# Molecular recognition between a nanobody and a ribonuclease P protein

Target sequence: MKINKFDSISDAKEFSRVYQNAKKWHCDLAIVYFLESDTSRFAAVASKKIGKAVVRNRVKRVFRAAFSTLSSELKNGIYIFIAKSGADKVPFDKICKNFKWALKRMDSIKQ

Starting nanobody sequence: QWQLVESGGGLVQAGGSLRLSCTASGRTDSIYVDGWYRQTAGNEREWVAFISGGGVTTYADSVKGRFTISRDNAKNTVYLQMNSLKPEDTAVYYCARHVIDPEDGGETSYWGQGTPVTVSS

The target is the protein component of Campylobacter ribonuclease P. The site spans a helix bearing Phe15, Ser16, Tyr19, Gln20 and Asn21, and a strand running from Lys23 through Lys24 and Trp25 to His26. Other target strands contribute Tyr33, Val45 and Ile82, while Lys48, Lys49 and Arg105 add positive charge.

The binder meets this surface with its three variable loops (CDR1, CDR2 and CDR3) and part of its framework. Residues are numbered sequentially along each chain, without an antibody numbering scheme. All structures and binding outcomes here are a computer model's predictions, not measurements. Each round edits the parent sequence, meaning the best design so far, and is judged against it.

## Round 1: Glu107Leu

Swapping in Glu107Leu is predicted to leave the nanobody a far weaker binder. In the parent, this CDR3 glutamate forms a salt bridge with target Lys24, and its backbone hydrogen-bonds to target Lys49. Leucine has no charge to offer the lysine, which is the likely cost, although the variant cannot be placed reliably on the target. Glu107 stays.

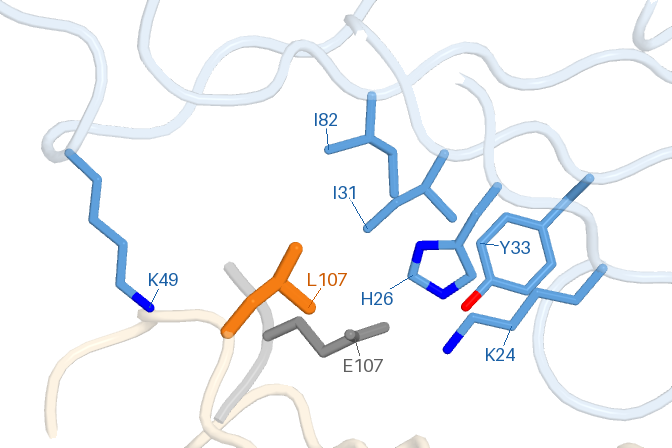
Glu107Leu laid onto the parent's pose, with the old side chain gray, the new one orange, and target residues, including Lys24, Tyr33, Lys49 and Ile82, blue. The close-ups each come from a single predicted structure, whose polar contacts are dashed; the description keeps to bonds found in a majority of the models.

## Round 2: Asp101Thr

Asp101Thr registers essentially no change from the parent sequence in predicted binding. Neither side chain makes a lasting contact with the target from this CDR3 position, which may be why removing the charge matters so little. Nearby, binder Asp104 loses its contact with target Ser47 at no evident cost. The edit is not carried forward.

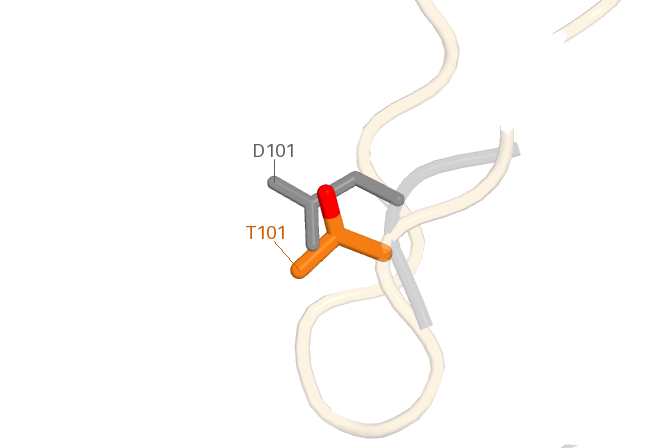
Asp101Thr, with no target residue close enough to be drawn.

## Round 3: Val56Ile

As far as predicted binding goes, Val56Ile is detrimental. The CDR2 valine rests against target Asn21 and Lys23, and isoleucine meets the same pair. Its extra carbon may be awkward to accommodate, but the contacts themselves do not explain the loss. The parent keeps valine.

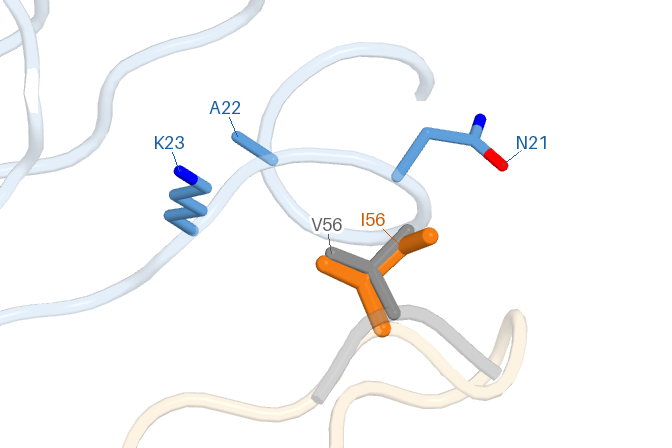
Val56Ile beside target Asn21, Ala22 and Lys23.

## Round 4: Gly54Tyr

The Gly54Tyr variant is predicted to bind the target worse. Gly54 in CDR2 shares a backbone-to-backbone hydrogen bond with target Gln20, so the two chains approach closely here. A large aromatic ring plausibly hinders that approach, though the variant yields no dependable binding geometry to confirm it. The edit is dropped.

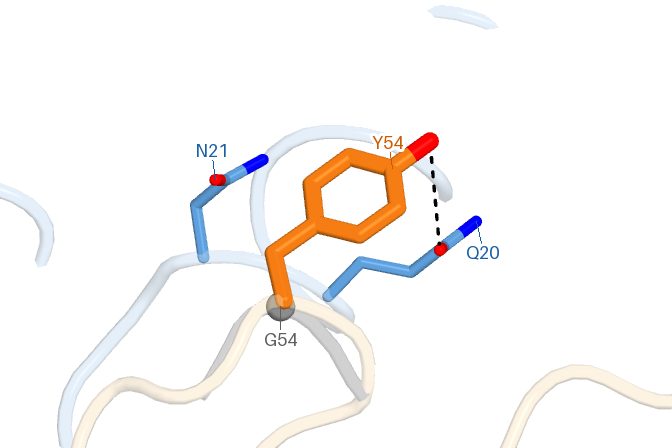
Gly54Tyr beside target Gln20 and Asn21.

## Round 5: Pro102Gln

The Pro102Gln form of the binder is expected to grip the target about as tightly as the parent. Proline at this CDR3 position only grazes target Ser16, and glutamine does the same. Neither the rigid ring nor the polar amide appears to add much to recognition, and the parent sequence is unchanged.

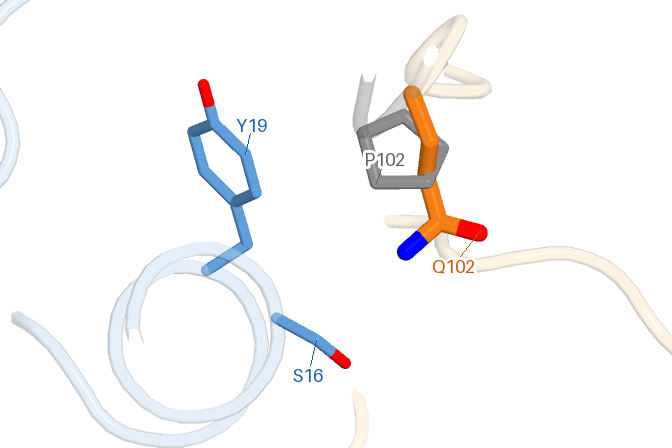
Pro102Gln near target Ser16 and Tyr19.

## Round 6: Val33Gly

Swapping in Val33Gly leaves the nanobody a weaker binder in the prediction. The CDR1 valine lies against target Lys24, whose long hydrocarbon stem offers a packing surface. Glycine keeps no stable target contact, and binder Phe50 also loses touch with target His26. Removing the side chain seems to loosen the surrounding patch, and the edit is discarded.

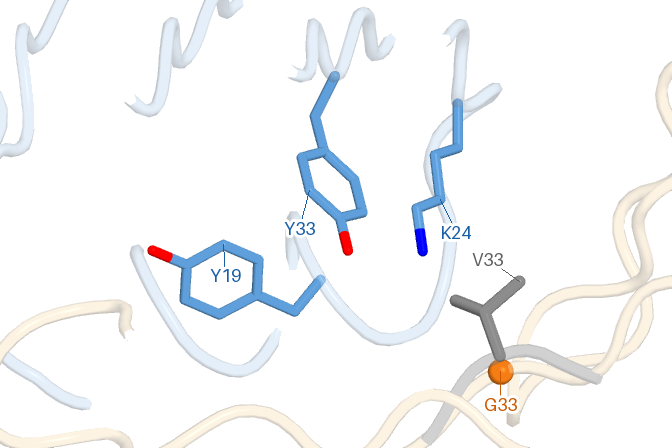
Binder edit Val33Gly with target Tyr19, Lys24 and Tyr33.

## Round 7: Ile31Asn, Gly53Arg, Gly54Ser and Gly105Lys

Together, Ile31Asn, Gly53Arg, Gly54Ser and Gly105Lys register a predicted improvement on the parent sequence. In CDR1, Ile31 simply leans on target Ser16, whereas Asn31 keeps that contact and hydrogen-bonds to both Ser16 and Gln20. In CDR2, Ser54 preserves the backbone bond to target Gln20, adds hydrogen bonds to the Gln20 backbone and to Asn21, and nestles against Asn21. Binder Arg53, like the glycine before it, only brushes Gln20.

In CDR3, Gly105 has just marginal contact with target Tyr19, Val45 and Ile82, while the long side chain of Lys105 lies against target Phe15 and Val45. Target Tyr33 also gains packing from binder Val33 and a hydrogen bond from binder Glu107. Better pairing with the polar face of the helix is a plausible source of the gain, but no single edit can be credited. All four enter the new parent sequence.

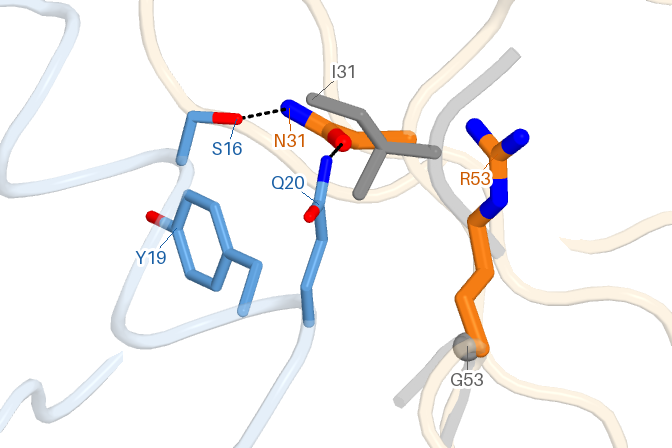
Ile31Asn and Gly53Arg with target Ser16, Tyr19 and Gln20.

## Round 8: Val33Thr

For modelled binding to the target, Val33Thr is beneficial. The binder's valine touches target Lys24 and Tyr33. Threonine has nearly the same branched shape but exchanges a methyl for a hydroxyl, so it still rests on Lys24 and now hydrogen-bonds to it as well. That bond appears to outweigh the packing lost with target Tyr33 and between binder Thr58 and target Trp25. Thr33 is carried forward.

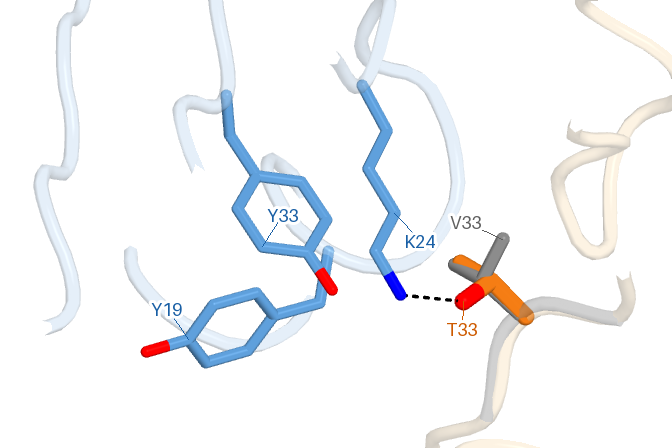
Binder edit Val33Thr with target Tyr19, Lys24 and Tyr33.

## Round 9: Glu107Leu

The Glu107Leu variant of the current parent is predicted to bind far worse. Besides its salt bridge to target Lys24 and its backbone bond to Lys49, the glutamate now hydrogen-bonds to target Tyr33 and lies against Ile82. Leucine could in principle supply packing, but neither polar side-chain interaction. As in round 1, no trustworthy complex emerges, suggesting that the intervening edits have not made the carboxylate dispensable. Glu107 is retained.

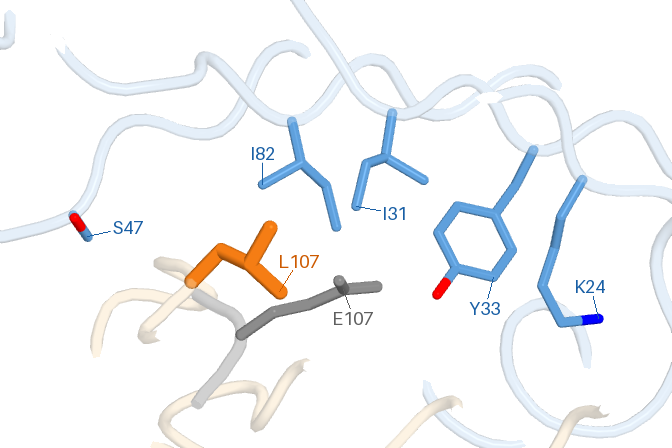
Glu107Leu among target Lys24, Ile31, Tyr33, Ser47 and Ile82.

## Round 10: Phe50Glu

The Phe50Glu form is computed to grip the target far less tightly. The CDR2 phenylalanine spreads its ring across target Lys24, Trp25 and His26. Glutamate still touches Lys24 and His26, even gaining a salt bridge to the first and a hydrogen bond to the second, but it gives up Trp25. Elsewhere, binder Val56 loses target Lys23, while binder Asn31 gains packing with target Tyr19 and Gln20.

New polar bonds do not guarantee a gain. Here they probably fail to repay the lost aromatic surface and the cost of stripping water from a carboxylate, especially as Lys24 already pairs with binder Glu107. Phe50 stays.

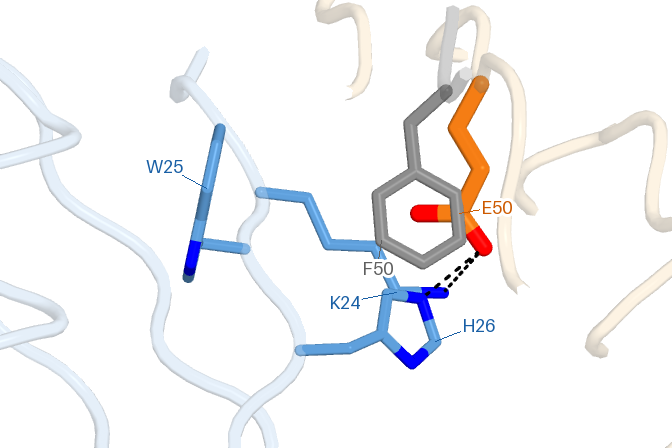
Phe50Glu against target Lys24, Trp25 and His26.

## Round 11: Thr58Ser

Swapping in Thr58Ser is expected to leave the nanobody a weaker binder. Both residues hydrogen-bond from CDR2 to the backbone of target Lys24, but only threonine also presses against target Lys23. The loss therefore seems to come from the missing methyl group, and the parent keeps threonine.

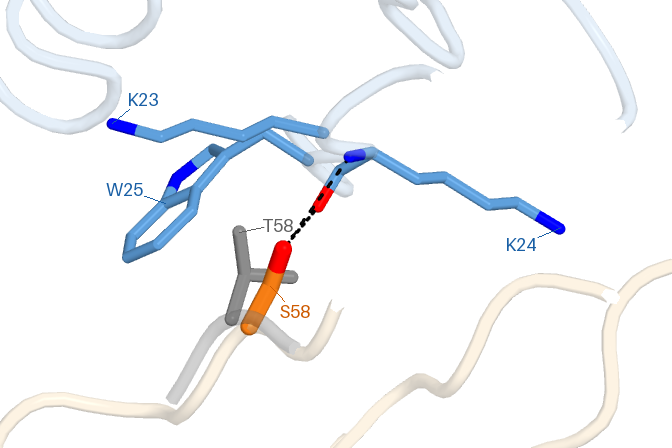
Thr58Ser alongside target Lys23, Lys24 and Trp25.

## Round 12: Ile100Val

Ile100Val registers no appreciable change from the parent sequence in computed binding. Valine is one carbon smaller, yet it sits against target Tyr19 as the CDR3 isoleucine does. Either branched hydrophobic residue appears sufficient for this contact. With no clear gain, Ile100 remains.

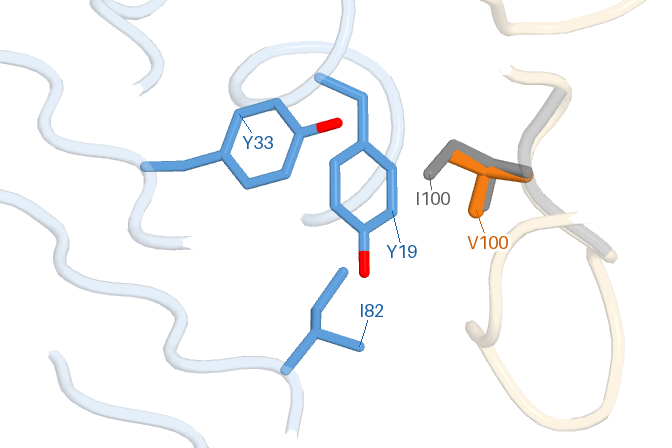
Ile100Val with target Tyr19, Tyr33 and Ile82.

## Round 13: Asp104Leu

As far as predicted binding goes, Asp104Leu is detrimental. The CDR3 aspartate touches target Ser47 and hydrogen-bonds to the backbone of Lys48. Leucine instead settles on target Phe15 and Tyr19. Meanwhile, binder Lys105 loses target Phe15 and Val45, and binder Asn31 loses its packing with target Ser16. The new hydrophobic contact seems to rearrange the loop at the expense of more useful interactions, and the edit is not kept.

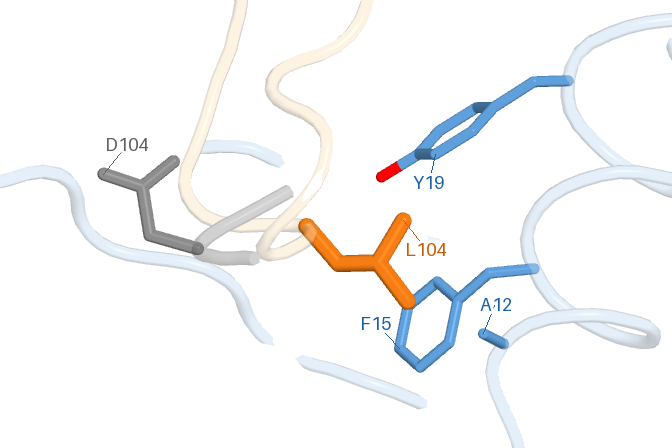
Asp104Leu, with the parent laid onto the variant's pose, near target Ala12, Phe15 and Tyr19.

## Round 14: Val56Trp

The Val56Trp variant is modelled as binding far worse. Tryptophan keeps valine's contacts with target Asn21 and Lys23 and adds a hydrogen bond to the Asn21 backbone, while binder Thr58 regains target Trp25. These contacts do not account for the decline. Read alongside Val56Ile, the result suggests that extra bulk is poorly tolerated here, and Val56 stays.

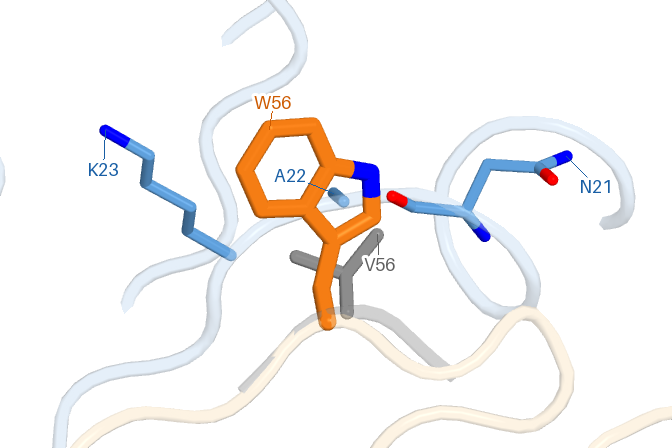
Val56Trp beside target Asn21, Ala22 and Lys23.

## Round 15: Ser52Leu

The Ser52Leu form is predicted to grip the target far less tightly. The small CDR2 serine hydrogen-bonds to the backbone of target Gln20. Leucine removes the hydroxyl and adds bulk, and either change could disrupt the fit against the helix. The variant's placement is too uncertain to distinguish these causes. Ser52 is retained.

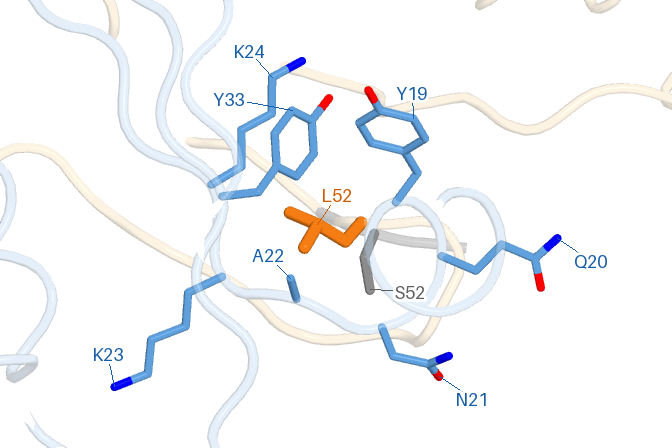
Ser52Leu laid onto the parent's pose, with target Tyr19 through Lys24 and Tyr33.

## Round 16: Phe50Met, Ser52Met, Thr58Tyr and Lys105Met

Swapping in Phe50Met, Ser52Met, Thr58Tyr and Lys105Met is predicted to leave the nanobody a far weaker binder. The CDR2 edits replace the ring that covers target Lys24 to His26 and the small hydroxyl residues that bond to the backbones of target Gln20 and Lys24. The CDR3 edit replaces the lysine lying on target Phe15 and Val45.

No reliable arrangement of the complex results, so the new contacts are unknown. Earlier rounds make the CDR2 changes plausible causes, but the four effects cannot be separated. None is carried forward.

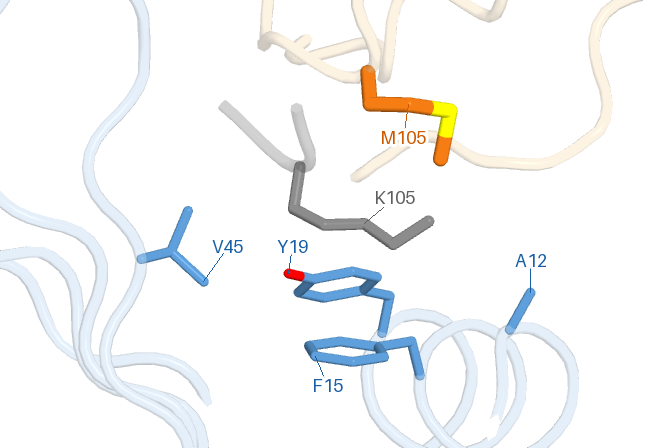
Lys105Met laid onto the parent's pose, with target Ala12, Phe15, Tyr19 and Val45.

## Round 17: Asn31Asp

Asn31Asp registers an improvement on the parent sequence in predicted binding. Aspartate keeps asparagine's hydrogen bonds to target Ser16 and Gln20 and its packing with Ser16, and adds contact with target Tyr19. The two side chains are almost identical in shape, but a carboxylate can accept stronger hydrogen bonds, and its charge may suit this lysine-rich target. Asp31 joins the parent sequence.

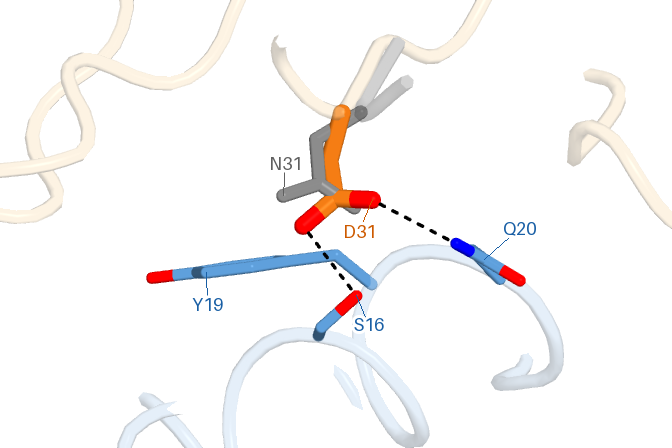
Asn31Asp with target Ser16, Tyr19 and Gln20.

## The resulting design

The best design is the round 17 variant, which is predicted to bind far better than the starting nanobody. Its net edits are Ile31Asp, Val33Thr, Gly53Arg, Gly54Ser and Gly105Lys.

Final sequence: QWQLVESGGGLVQAGGSLRLSCTASGRTDSDYTDGWYRQTAGNEREWVAFISRSGVTTYADSVKGRFTISRDNAKNTVYLQMNSLKPEDTAVYYCARHVIDPEDKGETSYWGQGTPVTVSS

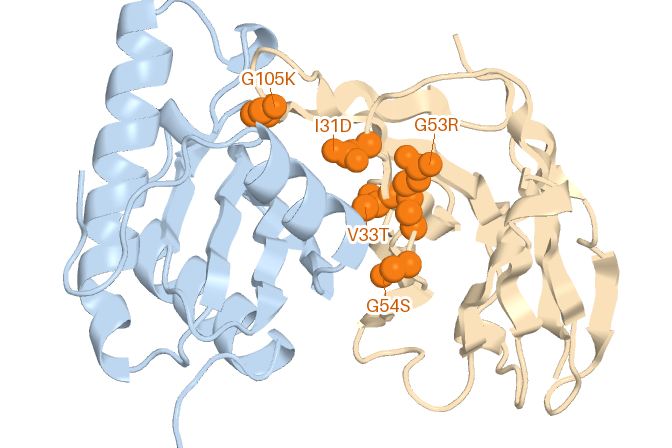
The whole final complex, with the target pale blue, the binder pale orange, and side chains that differ from the start as orange spheres.

## What this target wants from a binder

The predictions favor a binder that surrounds target Lys24 with complementary groups: a carboxylate at binder position 107, a threonine at 33 and an aromatic ring at 50 that also covers target Trp25 and His26. Binder Thr58 pairs a hydrogen bond to the same strand with useful packing. The framework adds Trp47 against target Trp25 and His26, and Asp61 opposite target Arg105, although no edit tests either.

Along the target helix, the predictions favor compact polar residues, with aspartate at binder position 31 and serine at 52. Binder Ser54 and Lys105 also make contacts, but their support comes only from a combined edit that includes the peripheral Arg53. Valine is preferred at binder position 56 and aspartate at 104, while isoleucine and valine serve about equally at 100. Positions 101 and 102 tolerate the edits tried.

The predictions disfavor bulky replacements at binder positions 52, 54 and 56, trimmed side chains at 33 and 58, leucine in place of the acids at 104 and 107, and glutamate in place of the ring at 50. Overall, they favor adding well-matched polar groups while preserving the close fit already present.